# Side-chain swaps in a nanobody against a Lactobacillus integron-associated effector binding protein

The target was an integron-associated effector binding protein domain-containing protein from Lactobacillus, possibly one domain of it.

Target sequence: MEKEIAELTFIGKAYPDSLMDANASFAGSNQELENDQVFQDFLAEQGLTDQRASLIVFGPEDFMYWYGVVTDQDVDQPSGLLKFRLPSARVFEAEEQTNAAYFDLPLNFELPKFLDEAGDLGAKFQAGLADSPNPYILRQLDLGSKKLTKSLYL

Starting nanobody (VHH) sequence: QVQLQESGGGLVQAGGSLRLSCAASGSIFSNALMDWDRQAPGKQRELVATISSGGFIKYADSVKGRFTISRDNAKNTVYLQMNSLKPEDTAVYYCNATPLDRRLLPTNYWGQGTQVTVSS

In silico complex, binder last:
């Protein structure tokens, strides 16, 4: 489903694609942040303990993987974490029921399935990555409701 | 350039077993996600099983407990052991390789397919 979304603020850690494991996953990186007390304290302070997110930022020949949380408020990151501001944009959005293990799935398993679900929009995203102003895929999970929202920025 | 060759299909009675093989060429196999997909007449192609080079495995619900995917990286070969076969498993089975692309572009390589027919 296509929709307009407002600016979002992603708070977490960023990992270069060279840190993918043999499964093409960031399971170790995700666990590192889950064990990070600064992150856990930030979540508690912001009332975001049931929220998790990952963000993939595509460059011309590589990508950065972010793990953390996203919020509609423009908050500053605590020392030791990073901040990425996502623009207001049109997105293709898909929802499903899952749990936090979703973030540990191989990217070359999960992302092609999502792009296929997006049909022509997924194909256009892939073809335009070299010059895209919005080269982002965002995944948001509410741990309580198990609602996963996947956003392909257009 | 990756080339994929399936083998091991055939006719088998319900309850029987078959082992499919997919031999891949090229260096991409060592890093590729390897899938078995199937397509029955008049139906869309569906994922049956997937295996990564690091040991991630996933099965379709309809085959869990009956099918086993494995890979031999030294032989550049992926296998599908199919046990307790049912008539609804009748399909053309395809091997698919999805290499790790750092930009995650969809470069899938498909084999020719091998027919599996399960009679009642």
């Amino acid at each position: 489903m296509e929709k307009e979304i407002a600016e979002l603020t992603f708070i977490g850690k960023a990992y270069p694609d060279s840190l993918m494991d043999a499964n093409a996953s960031f399971a170790g990186s995700n666990q590192e942040l889950e064990n990070d007390q600064v992150f856990q304290d930030f979540l508690a302070e912001q009332g975001l303990t049931d929220q998790r997110a990952s963000l993939i930022v595509f460059g011309p020949e590589d990508f950065m993987y972010w793990y953390g949380v996203v919020t509609d408020q423009d908050v500053d990151q605590p020392s030791g974490l990073l901040k990425f501001r996502l623009p207001s944009a049109r997105v293709f959005e898909a929802e499903e029921q899952t749990n936090a293990a979703y973030f540990d799935l191989p990217l070359n398993f999960e992302l092609p399935k999502f792009l296929d679900e997006a049909g022509d929009l997924g194909a256009k995203f892939q073809a335009g990555l070299a010059d895209s102003p919005n080269p982002y895929i965002l995944r948001q999970l509410d741990l309580g409701s198990k609602k996963l929202t996947k956003s392909l920025y257009l | 350039q990756v080339q994929l060759q399936e083998s091991g299909g055939g006719l088998v009675q319900a309850g029987g077993s078959l082992r499919l093989s997919c031999a891949a060429s090229g260096s991409i196999f060592s890093n590729a996600l390897m899938d078995w997909d199937r397509q029955a007449p008049g139906k869309q192609r569906e994922l049956v099983a997937t295996i990564s080079s690091g040991g991630f495995i996933k099965y379709a619900d309809s085959v869990k407990g009956r099918f086993t995917i494995s890979r031999d990286n030294a032989k550049n070969t992926v296998y599908l052991q199919m046990n307790s076969l049912k008539p609804e498993d009748t399909a053309v089975y395809y091997c698919n390789a999805t290499p790790l692309d750092r930009r995650l572009l969809p470069t899938n390589y498909w084999g020719q397919g091998t027919q599996v027919t399960v009679s009642s």

The site combined target helices (including N108, F109, P112, L115, D116, Q126 and L129), strand residues F58 and F63, and loops around N23, E61 and P106. Numbering is sequential along each chain, and residues belong to the nanobody unless assigned to the target. All structures and binding changes were computed predictions, not measurements.

Variant 1. With S52→G in CDR2, the nanobody came out far ahead of the starting design in the prediction. The start had no reliable bound position, whereas the variant settled with G52 just grazing target N23. So little contact suggests that glycine helped by making room or letting the loop bend. The swap was kept.

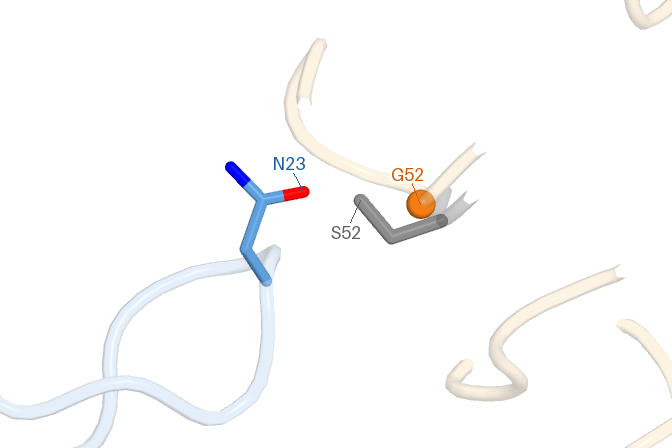
S52→G beside target N23, with the old side chain gray, the new one orange and target residues blue. Only one of the repeated predictions is pictured each time, with dashes for its possible hydrogen bonds; some don't hold up in repeat predictions, and the text doesn't count them.

Variant 2. The CDR3 swaps R102→N and L105→R were predicted to bind worse than the best design so far and were dropped. R102 had rested on target D17, while L105 had lain against target F58, L115, F125, Q126 and L129, with a backbone hydrogen bond to that glutamine. The variant could not be placed reliably. A charge in this largely hydrophobic patch was a plausible cause, though neither swap was tested alone.

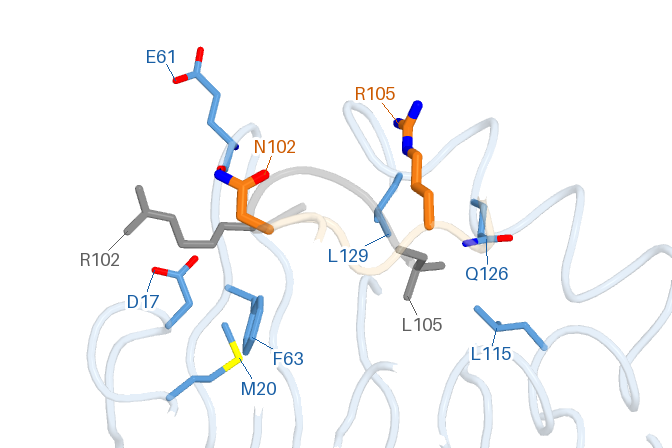
R102→N and L105→R with target D17, E61, L115, Q126 and L129.

Variant 3. G54→P with F56→N, both in CDR2, fell far behind in the prediction and was discarded. Both original residues had made backbone hydrogen bonds to target N23, and F56 had also covered target L105, P106 and F109. No convincing complex remained. Proline restricts the backbone and lacks an amide hydrogen, while asparagine cannot replace an aromatic surface, so either could have been responsible.

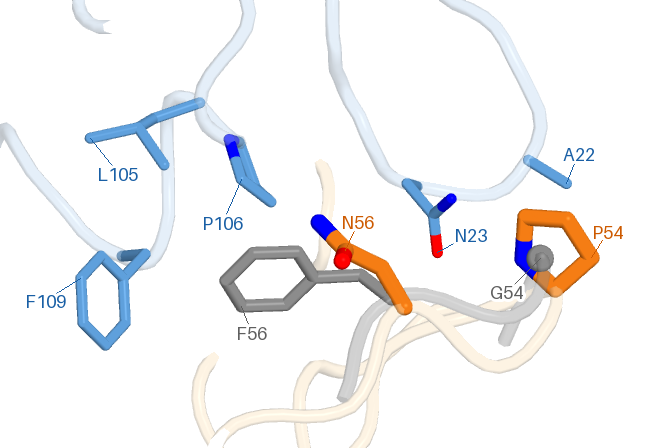
G54→P and F56→N laid onto the earlier pose, with target N23, L105, P106 and F109.

Variant 4. G54→H alone was predicted to bind far worse and was not kept. Glycine had hydrogen-bonded through its backbone to target N23, and with histidine the binding mode became uncertain. The bulky ring may have fitted poorly beside that target loop.

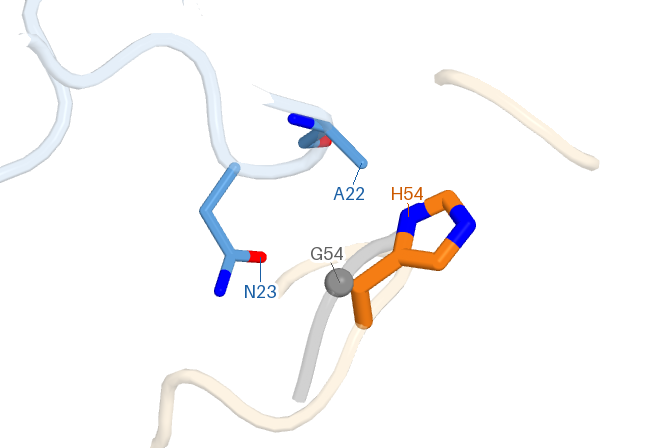
G54→H beside target A22 and N23.

Variant 5. L100→R in CDR3 came out far behind in the prediction, so leucine stayed. It had nestled against target M20, A24 and N108, whereas the arginine variant found no dependable placement. A long, charged side chain probably suited this partly nonpolar spot poorly.

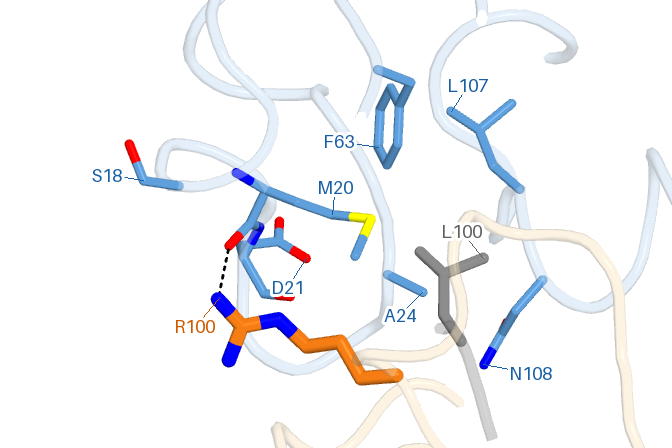
L100→R among target M20, A24, F63, L107 and N108.

Variant 6. Pairing A32→P in CDR1 with N108→S in CDR3 gave worse predicted binding, and neither was kept. Proline skimmed target N108 as alanine had, while serine lost a faint contact with target P112. Elsewhere, S53 lost its hydrogen bond to target A22, and P106 left target N108. Small loop shifts may have been the cost, but could not be assigned to either swap.

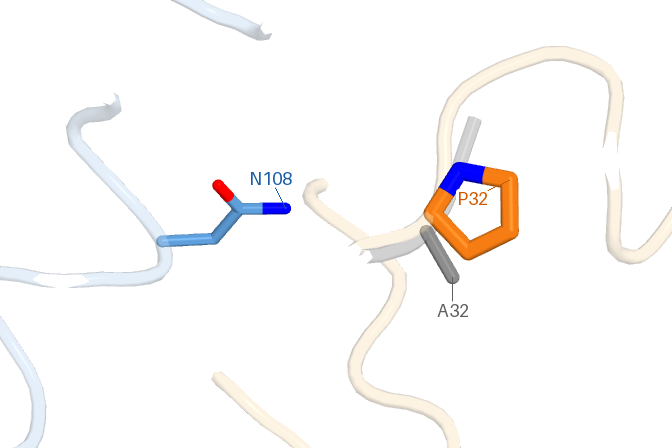
A32→P beside target N108.

Variant 7. S53→I and K58→L in CDR2 finished behind in the prediction and were set aside. S53 had hydrogen-bonded to the backbone of target A22, and K58 had leaned on target F109. The variant had no trustworthy pose. Removing serine's hydroxyl was one likely cost, although the lysine swap may also have contributed.

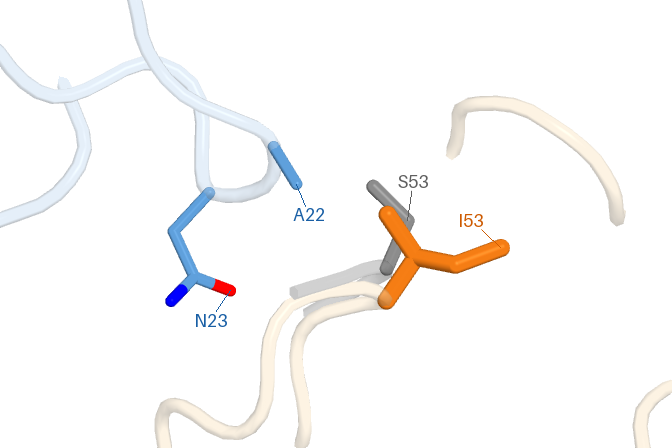
S53→I beside target A22 and N23.

Variant 8. Predicted binding was far worse with T107→R in CDR3, which was dropped. Threonine had only brushed target Q126, yet the variant lacked a well-defined complex. That slight contact did not explain so large a loss.

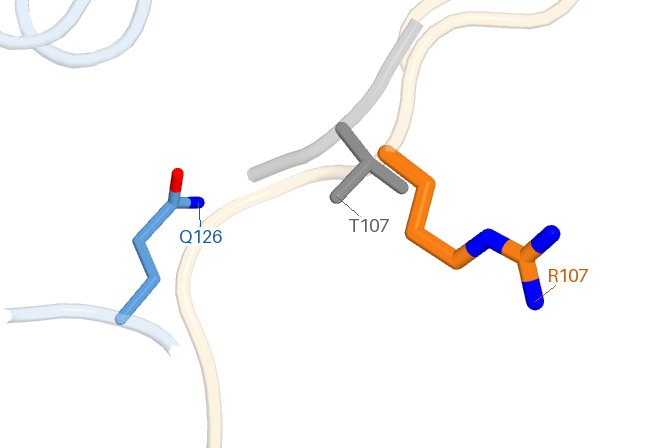
T107→R beside target Q126.

Variant 9. S53→T came out about level with the best design so far in the prediction, and serine was retained. Threonine preserved the hydrogen bond to the backbone of target A22, consistent with a hydroxyl being the useful feature here. Meanwhile, L33 gained contact with target P106, and L100 lost target A24.

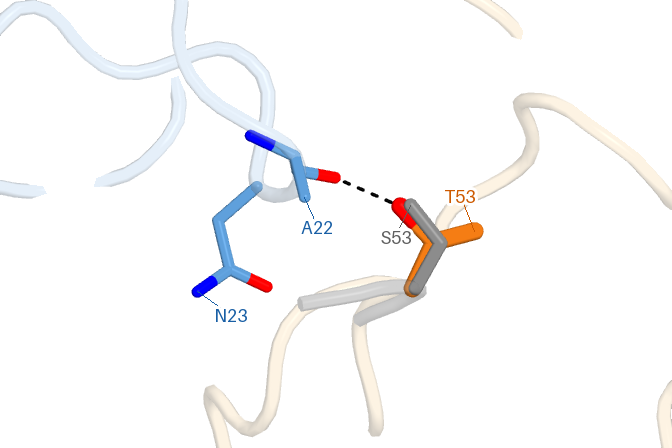
S53→T beside target A22 and N23.

Variant 10. The combination of F56→N and T107→L was predicted to bind far worse and was rejected. F56 had lain across target N23, L105, P106 and F109, while T107 had scarcely reached target Q126. The variant's placement was unreliable. Its sharing F56→N with variant 3 cast suspicion on the lost ring, without isolating it.

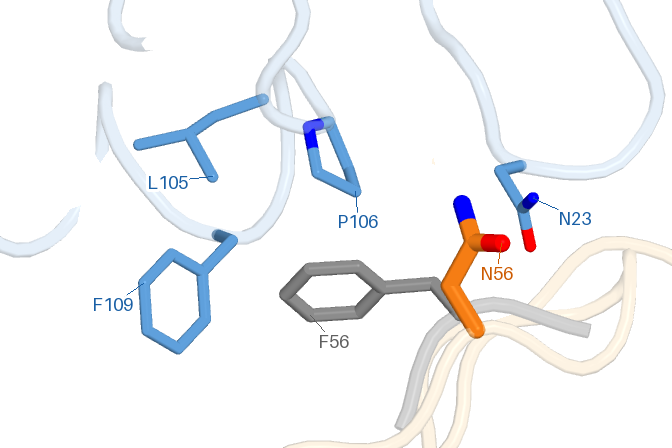
F56→N laid onto the earlier pose, with target N23, L105, P106 and F109.

Variant 11. L104→G in CDR3 came out ahead in the prediction and was carried forward with G52. Leucine had made no consistent contact, whereas glycine lightly touched target F58, F63 and L111. L100 exchanged target A24 for target L107, and R103 gained target P60 and L129, although R102 left target D17 and L105 left target L115. Glycine probably allowed the loop to reseat.

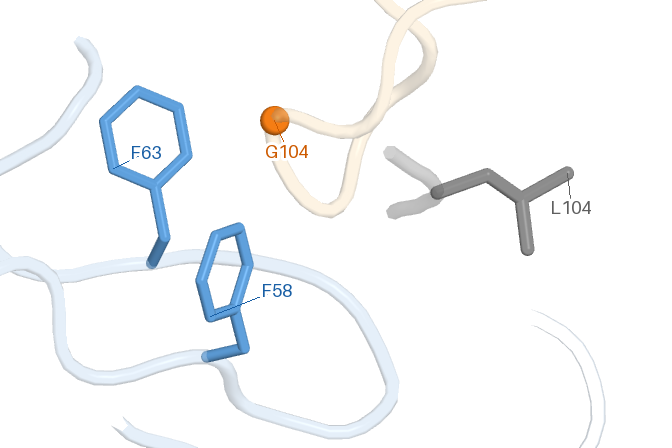
L104→G with target F58 and F63, the earlier nanobody laid onto the new pose.

Variant 12. G54→E left predicted binding essentially unchanged and was not adopted. Glutamate kept the backbone hydrogen bond to target N23 and added packing against target A22. S53 gained the same two interactions, while G55 and F56 lost their bonds to target N23 and R103 lost target L129. Gains and losses apparently balanced, so glycine was not essential here, at least in this design.

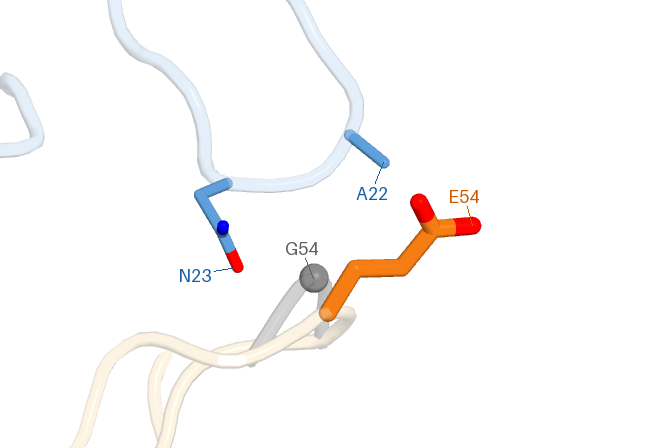
G54→E beside target A22 and N23.

Variant 13. With P99→V and N108→R in CDR3, the nanobody was predicted to bind better, and both swaps joined the best design so far. Valine gave up proline's marginal contact with target N108. Arginine formed a salt bridge with target D116, where asparagine had lacked a steady partner. The charge pair was the likelier explanation, but removing proline's constraint may also have helped.

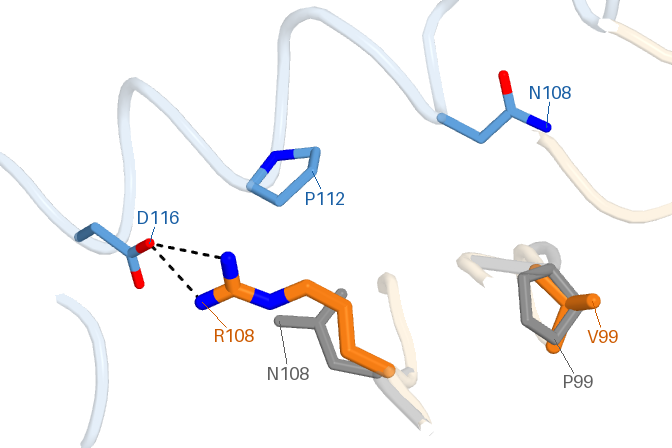
P99→V and N108→R with target N108, P112 and D116.

Variant 14. T50→Y in CDR2 with R103→K in CDR3 landed far behind in the prediction and was dropped. Tyrosine met target F109 as threonine had. Lysine kept target P60 and E61 but lost arginine's contact with target L129. Shorter reach or crowding by tyrosine may have mattered, though the contacts changed little for such a large effect.

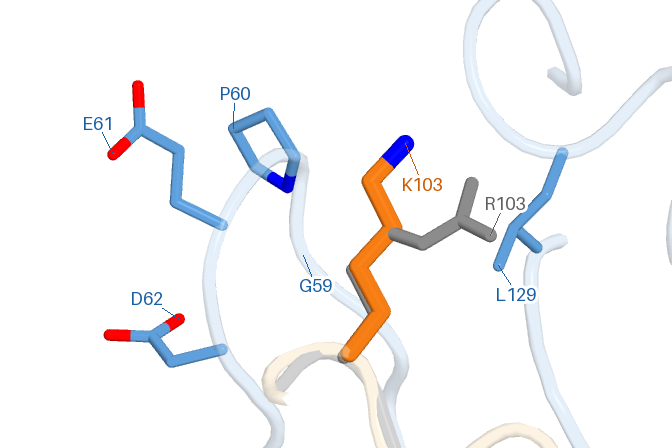
R103→K with target P60, E61 and L129.

Variant 15. G104→S was predicted to bind far worse, and glycine stayed. The light contacts with target F58, F63 and L111 disappeared. L100 gained target F63 and R102 formed a salt bridge with target D17, but L100, R103 and P106 lost target N108, P60 and L115, respectively. As with leucine, a side chain here seemed to disfavor the loop shape that glycine allowed.

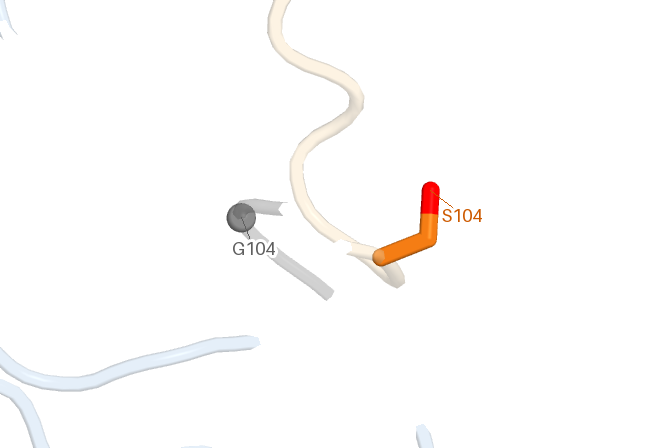
G104→S, with the earlier nanobody laid onto the new pose and no target residue near enough to draw.

Variant 16. L33→F in CDR1 plus F56→L came out behind in the prediction and was not retained. L33 had contacted target N108 and F109, and F56 target N23, L105, P106 and F109. The nanobody now sat differently, with F33 on target A14, P16 and M64, and L56 on target Y15 and L19. Both swaps preserved hydrophobicity, suggesting that shape also mattered around target F109.

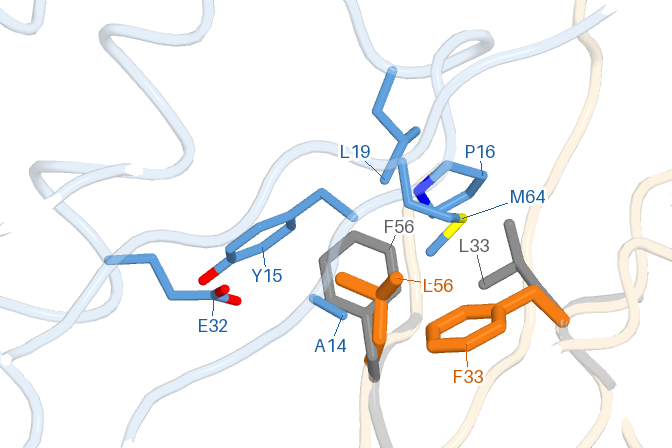
L33→F and F56→L with target A14, Y15, P16, L19 and M64, the earlier nanobody laid onto the new pose.

Variant 17. L33→P together with P106→R in CDR3 gave far worse predicted binding and was discarded. P33 still met target N108 and F109. R106 kept target L115, lost target P112 and formed a salt bridge with target D116. D35 also paired with target K113, and L100 moved from target M20 to target L111 and P112. However, S53 lost its bond to target A22, and T98 left target N108. The new salt bridges apparently did not offset the disruption, which either swap could have caused.

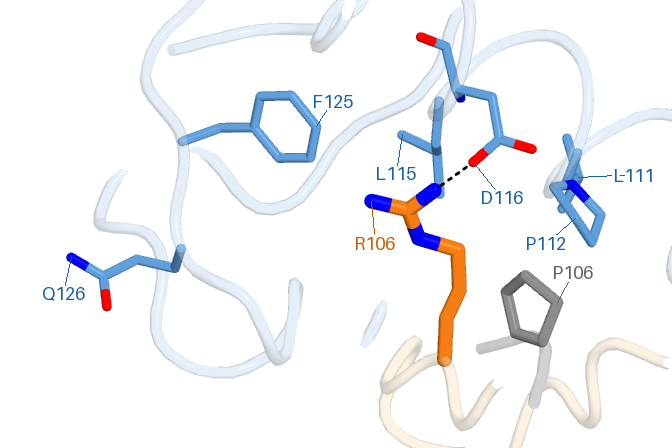
P106→R with target P112, L115 and D116.

Variant 13 was the best design overall. It carried S52→G, P99→V, L104→G and N108→R, had a confidently modelled interface, and was predicted to bind far better than the start.

Final sequence: QVQLQESGGGLVQAGGSLRLSCAASGSIFSNALMDWDRQAPGKQRELVATIGSGGFIKYADSVKGRFTISRDNAKNTVYLQMNSLKPEDTAVYYCNATVLDRRGLPTRYWGQGTQVTVSS

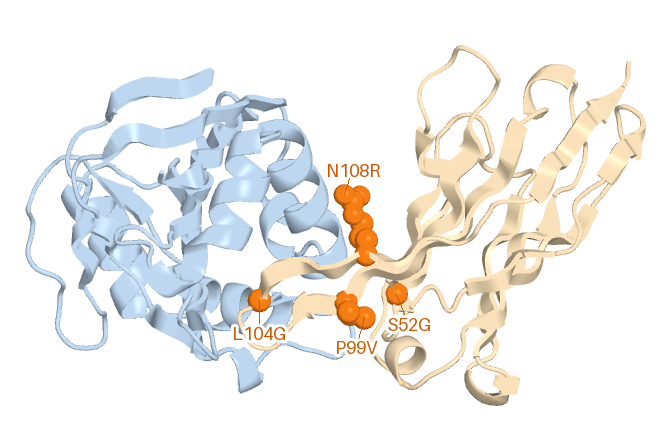
The final complex, with the target pale blue, the nanobody pale orange and side chains that differ from the start as orange spheres.

Against this target, the predictions favored a CDR2 that hydrogen-bonded to target A22 through a small hydroxyl side chain at 53, and to target N23 through the backbone of 54–56. Aromatic F56, with L33, T50 and K58, surrounded target F109. In CDR3, they favored leucine at 100 against target M20 and L107, leucine at 105 against target F58 and L129, and proline at 106 against target P112 and L115. Arginines at 102 and 103 met target E61, and another at 108 paired with target D116.

The clearest predicted gains came from glycine at 52 and 104, which probably let neighboring residues seat. The predictions disfavored larger residues there, histidine at 54, and arginine at 100 or 107. Paired swaps argued less directly against charge at 105, proline at 32, 33 or 54, and removal of the ring at 56.